Mutations in a minibinder against an M48 family metallopeptidase from Bacillota

This site on the target, an M48 family metallopeptidase from Bacillota, poses a mixed chemical problem. A strand offers backbone hydrogen bonds, neighbouring helices place aromatic rings beside lysines and arginine, and a polar loop lies alongside. A binder must cover the nonpolar surface while replacing the water it strips from polar groups. All structures and effects described here come from computation, and none has been measured.

Target sequence (possibly a single domain): MEAPFPYKVIYSKRNTVSLQVTADGNVILRAPEGCPESFLESFLQKKSGWVLNKLEERERYRRSDDEQVRRFSDDEKQAIREKAELYFRKRTEEYAEIMQVTYGRITIREQKTRWGSCSLAGNLNFNWRLMLAPEFIREYVIVHELAHRKEMNHSSRFYHEVSRIFPDYKIAVGWLKKHGPELWIR

Starting binder, 64 residues: MSRRFTEEEKAELKAAVREYLPEQYREQFKRIIENNDGDDDDDDDDNTQTFSLRELIFMFAEQQ

Structure prediction before any mutation:
């Protein structure tokens, strides 16, 4: 009996079966070595409702995104970048004074895998898409990158500095994890 | 879960396999139960479900 959708099986030394639907709509089973394939097919038939519901949820999200979230033109992106340059210049200087650190050049970037960065020389980069996020997200990213002026690694000292300025930083981390993909497509 | 099964847990699982799992799967599941030195750290979330050997065995019992 075939599954009603394509899937991949990964065998390993384990005592569980794990069923995952990825954000890209891939169905992945992780199973113990020696687990019969016919057993896994029967298992998937039993879980097919859950899988199909998740696949439909992914498709509805994708379809809604295409229809409601417009990609920006080059002129619109340039206007947003100009606002970002003013915002990050001002707010970074304010936080740098509070944190008692210095920094070098600020550059607004269009990187698709990174919200911000800090080089060893202290040069800061911020993604223009941060202007689409709530201000507390932008503030968190500024504080995160400025904390690298005190600690380049994500050590206990690094997080102590971040939490000193931004006690609820985990809320911002969670927001970016949950909503960041929606911003990347813009 | 990173914990190995105790001998008592193995015996309970093997008994459940014998009682509830279709015969065609019994020998393979007995071997899986005996070879339980792997570490599993899969967490359930909205997009992932993880099922123990016990849950799998009883899932098939409900089908019969």
């Amino acid at each position: 009996m075939e599954a009603p959708f394509p899937y991949k099986v990964i065998y390993s030394k384990r005592n569980t079966v794990s069923l995952q639907v990825t954000a890209d709509g891939n169905v992945i089973l992780r199973a113990p070595e020696g687990c019969p394939e016919s057993f896994l097919e029967s298992f998937l038939q039993k879980k097919s409702g859950w899988v199909l519901n998740k696949l439909e949820e992914r498709e509805r999200y994708r379809r809604s995104d295409d229809e409601q979230v417009r990609r920006f033109s080059d002129d619109e992106k340039q206007a947003i970048r100009e606002k970002a340059e003013l915002y990050f210049r001002k707010r970074t200087e304010e936080y740098a004074e509070i944190m008692q650190v210095t920094y070098g050049r600020i550059t607004i970037r269009e990187q698709k895998t990174r919200w911000g960065s800090c080089s060893l020389a202290g040069n800061l980069n911020f993604n223009w898409r941060l202007m689409l996020a709530p201000e507390f997200i932008r503030e968190y990213v500024i504080v995160h990158e400025l904390a690298h002026r005190k600690e380049m690694n994500h050590s206990s000292r690094f997080y102590h500095e971040v939490s000193r300025i931004f006690p609820d930083y985990k809320i911002a981390v969670g927001w970016l994890k949950k909503h960041g993909p929606e911003l990347w497509i813009r | 879960m990173s914990r190995r099964f105790t001998e008592e847990e193995k015996a309970e699982l093997k008994a459940a396999v014998r009682e509830y799992l279709p015969e065609q799967y019994r020998e393979q599941f007995k071997r899986i139960i005996e070879n339980n030195d792997g570490d599993d750290d899969d967490d359930d979330d909205d997009n992932t479900q993880t099922f123990s050997l016990r849950e799998l065995i009883f899932m098939f019992a409900e089908q019969q």

Each round mutates the incumbent, the best binder so far, and is compared with it. Mutations are carried forward only when the variant comes out ahead.

(1) Asp42→Gln + Asp46→Lys is predicted to be neutral. Both sit in the binder's acidic loop. Position 42 has no stable contact in either form, and position 46 bonds to target Lys54 through its backbone, which may explain why reversing its charge is tolerated.

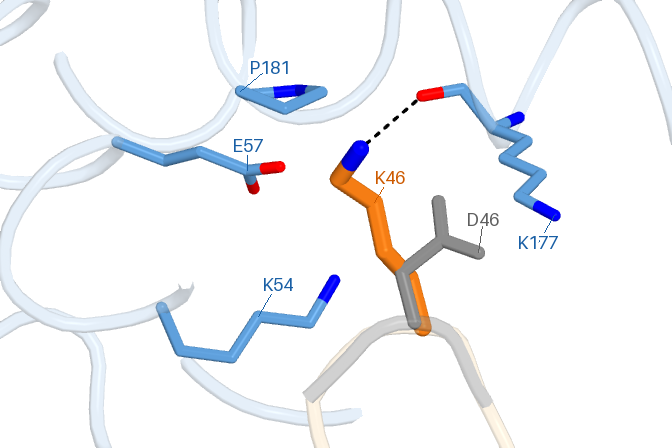
Asp46→Lys near target Lys54 and Glu57, with the old side chain gray, the new one orange and target residues blue. Each close-up shows one of several predicted models, with close polar atoms joined by dashes; the discussion ignores those that don't recur across predictions.

(2) Leu21→Ile + Tyr25→Arg + Gln49→Leu + Phe60→Val comes out far behind in the prediction, with no reliable binding mode. In the incumbent, binder Tyr25 and Phe60 lie against target Phe39, which Leu21 only grazes, while Gln49 pairs with the backbone of target Leu19 and rests on target Trp50. Removing two rings from the nonpolar patch is a plausible cause, though no mutation is isolated.

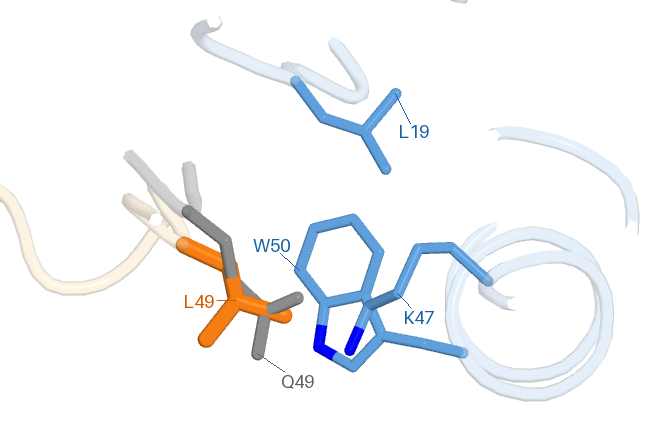
Gln49→Leu beside target Leu19, Lys47 and Trp50.

(3) Phe51→Pro + Ser52→Glu is predicted to be damaging. In the binder's strand, Phe51 pairs with the backbone of target Val17 and lies against target Phe43 and Lys47; proline keeps only Phe43. Proline has no amide hydrogen and fits strands poorly, which probably breaks the pairing. Glu52 gives up serine's faint contact with target Asn15 and Thr16.

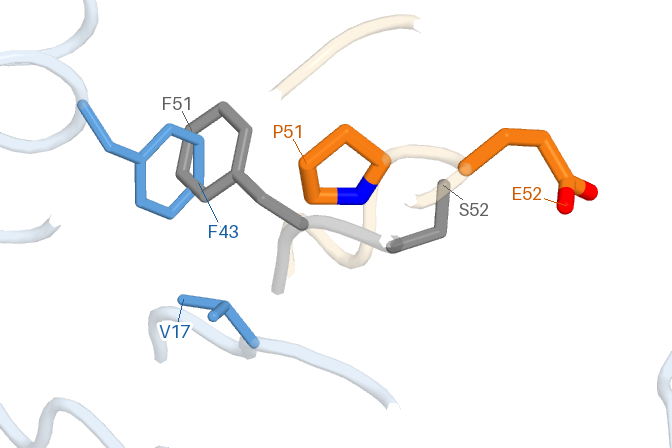
Phe51→Pro + Ser52→Glu with target Val17 and Phe43.

(4) For Phe29→Tyr + Gln49→Leu + Ser52→Asp + Leu53→Tyr, the prediction falls far behind and yields no trustworthy complex. Binder Phe29 ordinarily covers target Pro36 and Phe39, where an added hydroxyl might lack a partner, and binder Leu53 meets target Asn15. Gln49→Leu recurs from round 2, making it a suspect without establishing its role.

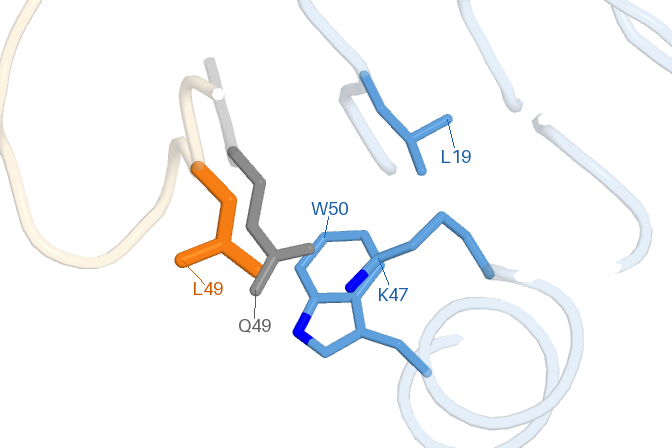
Gln49→Leu against target Leu19, Lys47 and Trp50.

(5) Gly38→Pro + Asn47→Asp comes out ahead in the prediction and becomes the incumbent. Where glycine only brushed the target's loop, Pro38 rests on target Arg14 and Asn15 and may stiffen the binder's own loop. Asp47 keeps the backbone bond to target Val21 and adds salt bridges to target Lys54 and Arg58, despite the like charge of target Glu57 nearby. The binder also shifts, pairing its Asp40 with target Arg14, so the gain cannot be assigned to one contact.

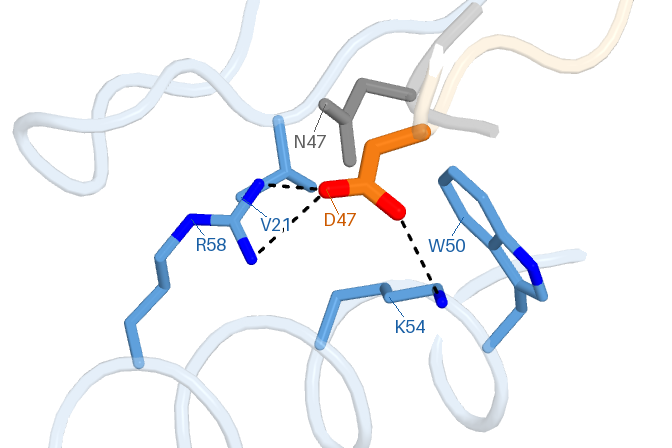
Asn47→Asp among target Val21, Trp50, Lys54 and Arg58.

(6) Tyr25→Trp + Asp37→Pro + Asp46→Glu + Gln63→Asp is predicted to be advantageous, and all four are carried forward. In the binder's second helix, the larger Trp25 keeps target Pro36, Ser38 and Phe39, reaches Ser42 and hydrogen-bonds to Ser38. Pro37 turns a glancing contact into packing along target Lys13, Arg14 and Asn15, with a backbone bond to Asn15. Asp63 forms a salt bridge with target Lys46, which glutamine merely lay against, while position 46 has no stable partner before or after. The binder shifts again, trading some loop contacts for a backbone bond between its Pro38 and target Asn15. Each mutation's share is unresolved.

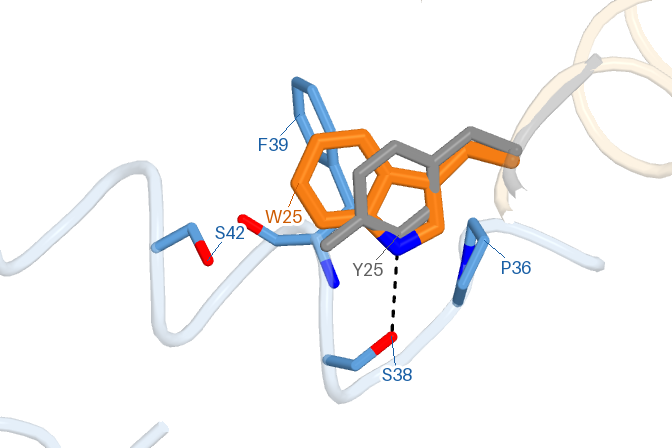
Tyr25→Trp with target Pro36, Ser38, Phe39 and Ser42.

(7) Ala16→Leu + Pro37→Ala + Asp47→Asn + Thr48→Val is predicted to be tolerated, without gain. Binder position 16 stays off the interface. Ala37 packs less widely but keeps the backbone bond to target Asn15, although binder Pro38 loses its own. Asn47 replaces the salt bridge to target Arg58 with a hydrogen bond, and Val48, shaped like threonine, still meets target Gln20.

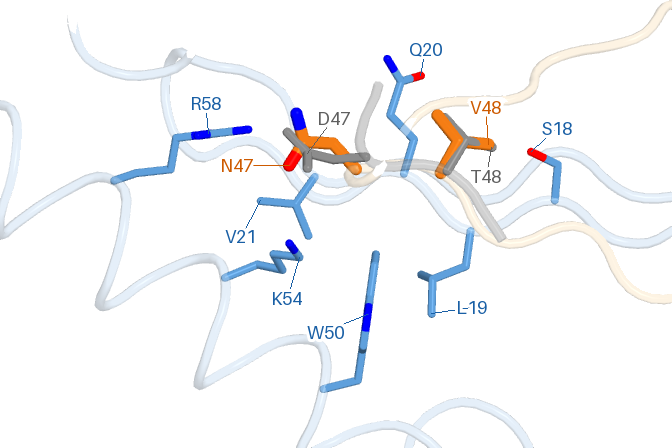
Asp47→Asn + Thr48→Val near target Gln20, Val21 and Arg58.

(8) The prediction puts Gln28→His + Pro37→Val + Gln49→His + Leu56→Met behind. The histidines preserve the old contacts, His28 with target Pro36 and His49 with target Leu19 and Trp50. Val37, however, loses target Asn15, as does the backbone of binder Pro38, and Met56 in the third helix exchanges target Phe43 for Thr16. Poorer loop fit, thinner nonpolar packing or both could be responsible.

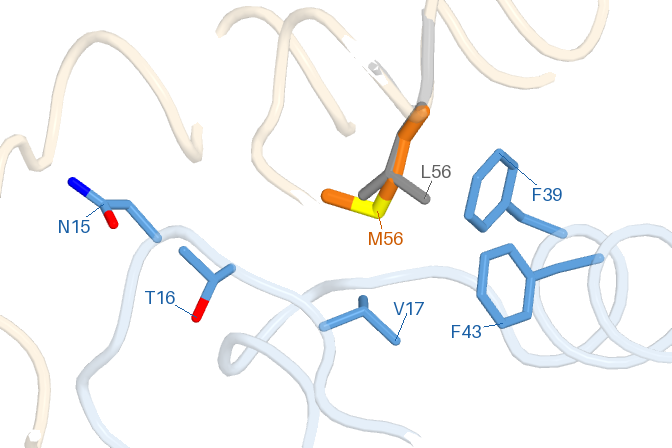
Leu56→Met beside target Thr16, Val17, Phe39 and Phe43.

(9) Arg3→Met + Phe5→Ser is predicted to be damaging. Near the binder's amino terminus, Phe5 lies against target Asn15 and Arg3 grazes target Asn15 and Leu120; neither replacement holds a contact. The binder shifts, and its Pro37 and Pro38 lose contacts with the target's loop, suggesting that the terminus helps support that region.

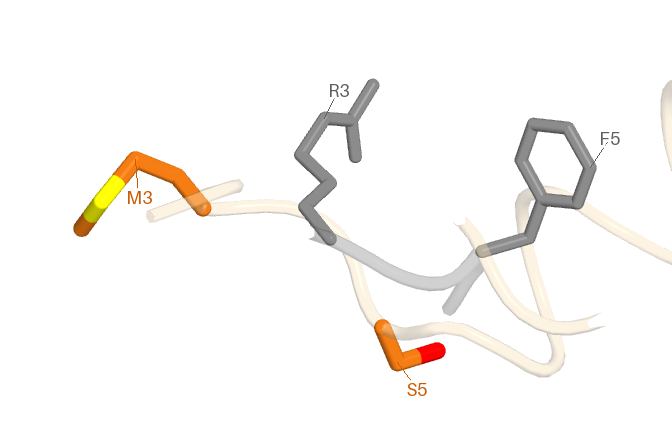
Arg3→Met + Phe5→Ser, with no target residue close enough to be drawn.

(10) Asp43→His + Thr48→Asn comes out level in the prediction. Unlike the unengaged aspartate, His43 bonds to the backbone of target Cys118 and touches target Ser119 and His148. Asn48 trades packing on target Gln20 for a hydrogen bond to target Ser18. The new contacts bring no net benefit, perhaps because ordering and desolvating a loop has a cost.

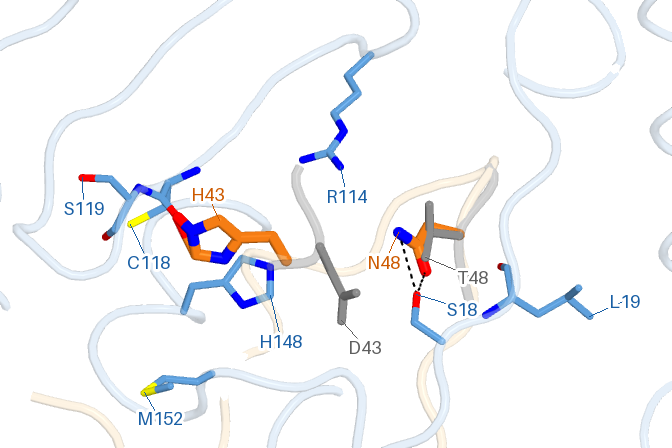
Asp43→His + Thr48→Asn near target Ser18, Cys118, Ser119 and His148.

(11) With Leu56→Tyr + Met59→Phe, the design comes out behind in the prediction. Tyr56 keeps target Val17, Phe39 and Phe43, adds Thr16 and bonds to the backbone of Asn15. Phe59 adds target Lys47 to methionine's Phe43 and Lys46. Elsewhere, binder Ile32 loses target Gly34 and binder Leu53 loses target Asn15. The rings may crowd the third helix, but the contacts do not clearly explain the result.

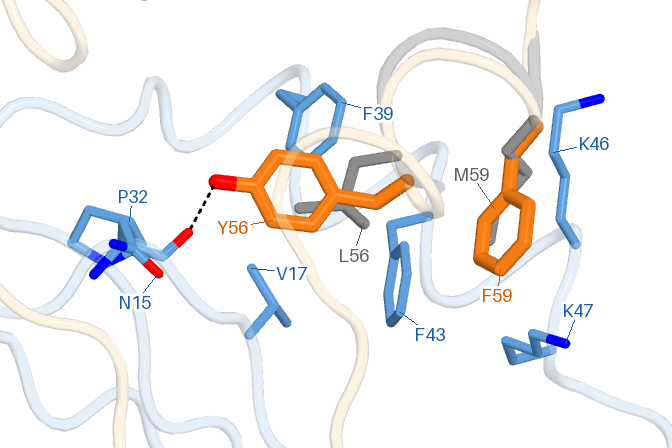
Leu56→Tyr + Met59→Phe with target Asn15, Val17, Phe39, Phe43, Lys46 and Lys47.

(12) Asp39→Gly + Asp45→Asn is predicted to be neutral. Binder position 39 only skims target Asn15 in either form, and Asn45 loses the aspartate's hydrogen bond to target Gln20. The binder shifts at no apparent cost, so this loop bond seems dispensable.

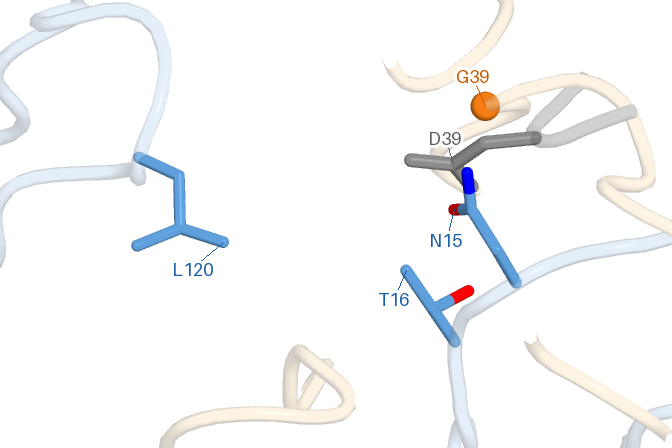
Asp39→Gly near target Asn15, Thr16 and Leu120.

(13) Asp45→Gln + Glu46→Gln + Thr48→Trp + Asp63→Tyr comes out behind in the prediction. Gln46 newly meets target Trp184, and Trp48 spreads from target Gln20 onto Ser18 and Arg30. Gln45 drops the bond to target Gln20, and Tyr63 forfeits the salt bridge to target Lys46. Since the former loss was tolerated in round 12, the missing salt bridge, reduced negative charge or bulk at position 48 are likelier explanations.

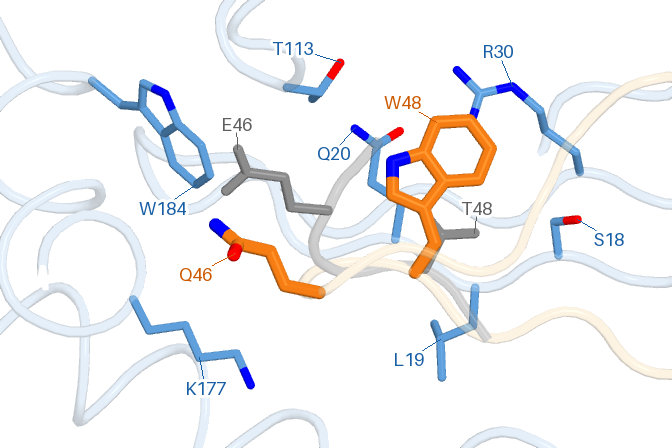
Glu46→Gln + Thr48→Trp near target Ser18, Gln20, Arg30 and Trp184.

(14) Arg3→Asn + Phe29→His + Asp47→Val + Phe58→Leu is predicted to be severely damaging, leaving no dependable placement. Binder Arg3 and Phe58 have little or no target contact to lose. His29, however, offers a polar ring to target Pro36 and Phe39, and Val47 can neither hydrogen-bond nor form a salt bridge with the side chain of target Arg58. Either could matter.

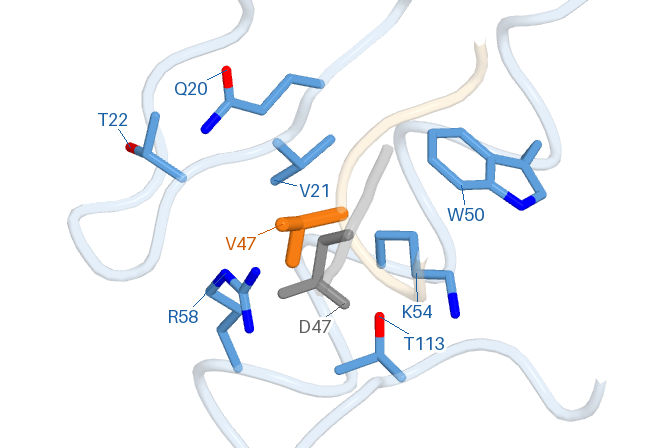
Asp47→Val near target Val21, Lys54, Arg58 and Thr113.

(15) In the prediction, Phe29→Trp + Pro38→Asn + Thr48→Asp + Phe60→Met comes out behind. Trp29 keeps target Phe39 but swaps Pro36 for Cys35, and Asn38 loses the backbone bond to target Asn15. Asp48 still touches target Gln20, and Met60 retains target Phe39, Ser42, Phe43 and Lys46. The binder shifts, and its Pro37 and Asp47 lose backbone bonds to target Asn15 and Val21 respectively, suggesting poorer alignment across the site.

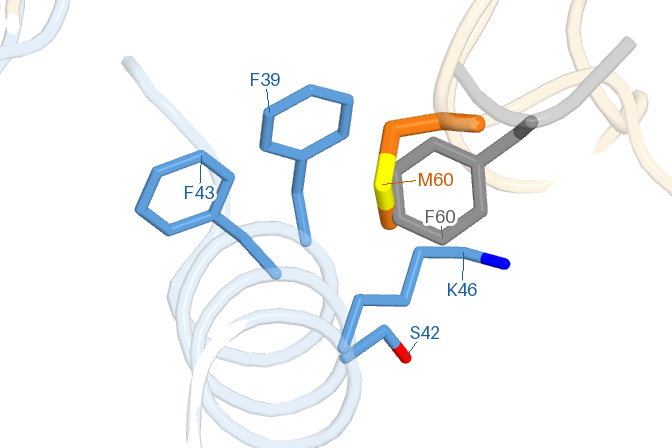
Phe60→Met among target Phe39, Ser42, Phe43 and Lys46.

(16) Phe5→Arg + Asp42→Glu + Leu56→Ile + Phe58→Trp is predicted to be damaging. Glu42 gains a salt bridge to target Arg14 and a hydrogen bond to target Ser18, while position 58 remains out of contact. Arg5 loses target Asn15 and Ile56 loses target Phe43. These losses echo rounds 9 and 8 and may outweigh the polar gains.

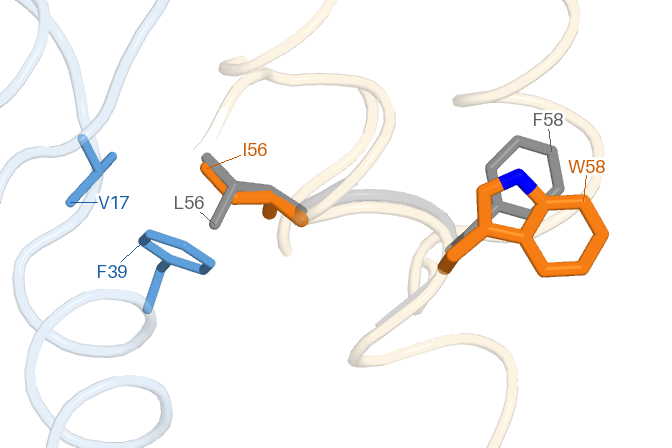
Leu56→Ile + Phe58→Trp with target Val17 and Phe39.

(17) Asp47→Asn + Leu53→Ile is predicted to be tolerated, with no advantage. Ile53 meets target Asn15 as leucine does. Asn47 gives up target Arg58 and Thr113 but keeps the backbone bond to target Val21. Together with round 7, this implies that the salt bridge is optional in this incumbent.

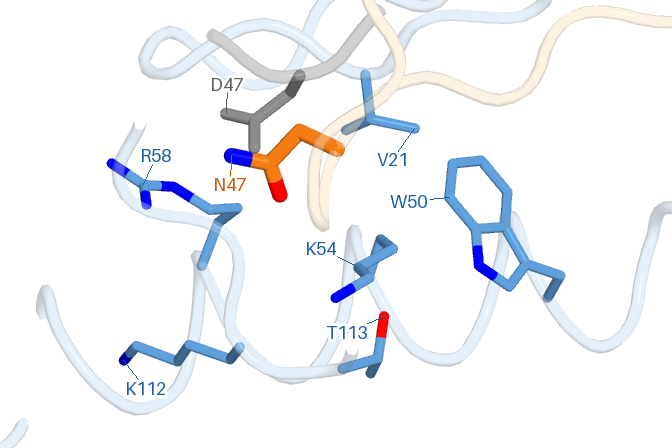
Asp47→Asn near target Val21, Lys54, Arg58 and Thr113.

(18) Leu21→Lys + Gln28→Met + Asp47→Asn + Gln49→Val comes out far behind in the prediction, and no credible complex forms. Asn47 was tolerated earlier, which points toward the others. Lys21 puts a charge where leucine skirts target Phe39, Met28 replaces a contact with target Pro36, and Val49 alters the strand residue resting on target Trp50. Every variant with an aliphatic residue at binder position 49 loses its binding mode, though always alongside other mutations.

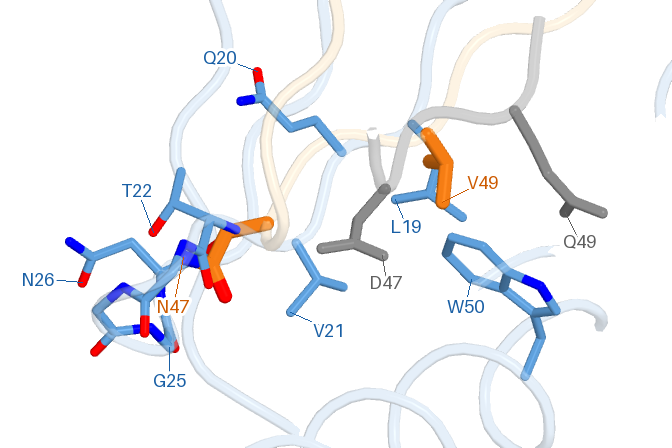
Asp47→Asn + Gln49→Val near target Leu19, Gln20, Val21 and Trp50.

The best design overall is that of round 6, far ahead of the start in the prediction and with a confidently modelled interface. It carries Tyr25→Trp + Asp37→Pro + Gly38→Pro + Asp46→Glu + Asn47→Asp + Gln63→Asp.

Final binder: MSRRFTEEEKAELKAAVREYLPEQWREQFKRIIENNPPDDDDDDDEDTQTFSLRELIFMFAEDQ

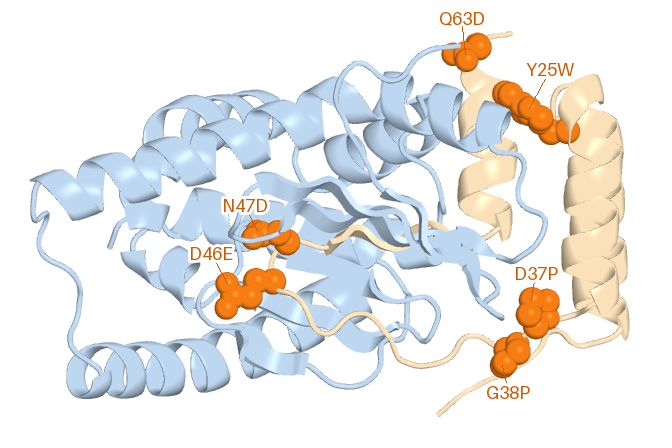
The final complex, with the target pale blue, the binder pale orange and side chains that differ from the start as orange spheres.

The predictions favor a binder whose positions 47, 49 and 51 pair with the backbone of target Val21, Leu19 and Val17, using aspartate or asparagine, glutamine and phenylalanine respectively. Over the target patch formed by Pro36, Phe39 and Phe43, they favor binder Trp25, Phe29, Leu56, Met59 and Phe60, with Ile32 beside target Pro32 and Cys35. The target's Lys13–Asn15 loop is suited by proline or alanine at binder position 37 and proline at 38, supported by Phe5, while binder Asp63 complements target Lys46.

They disfavor variants with proline in the strand, aliphatic residues at 49, replacements for Phe5, Phe29 or Leu56, or added rings at 56 and 59, although all of these judgments rest on combined mutations. Much of the binder's acidic loop tolerates change, but extra contacts there bring no predicted benefit in the variants tried.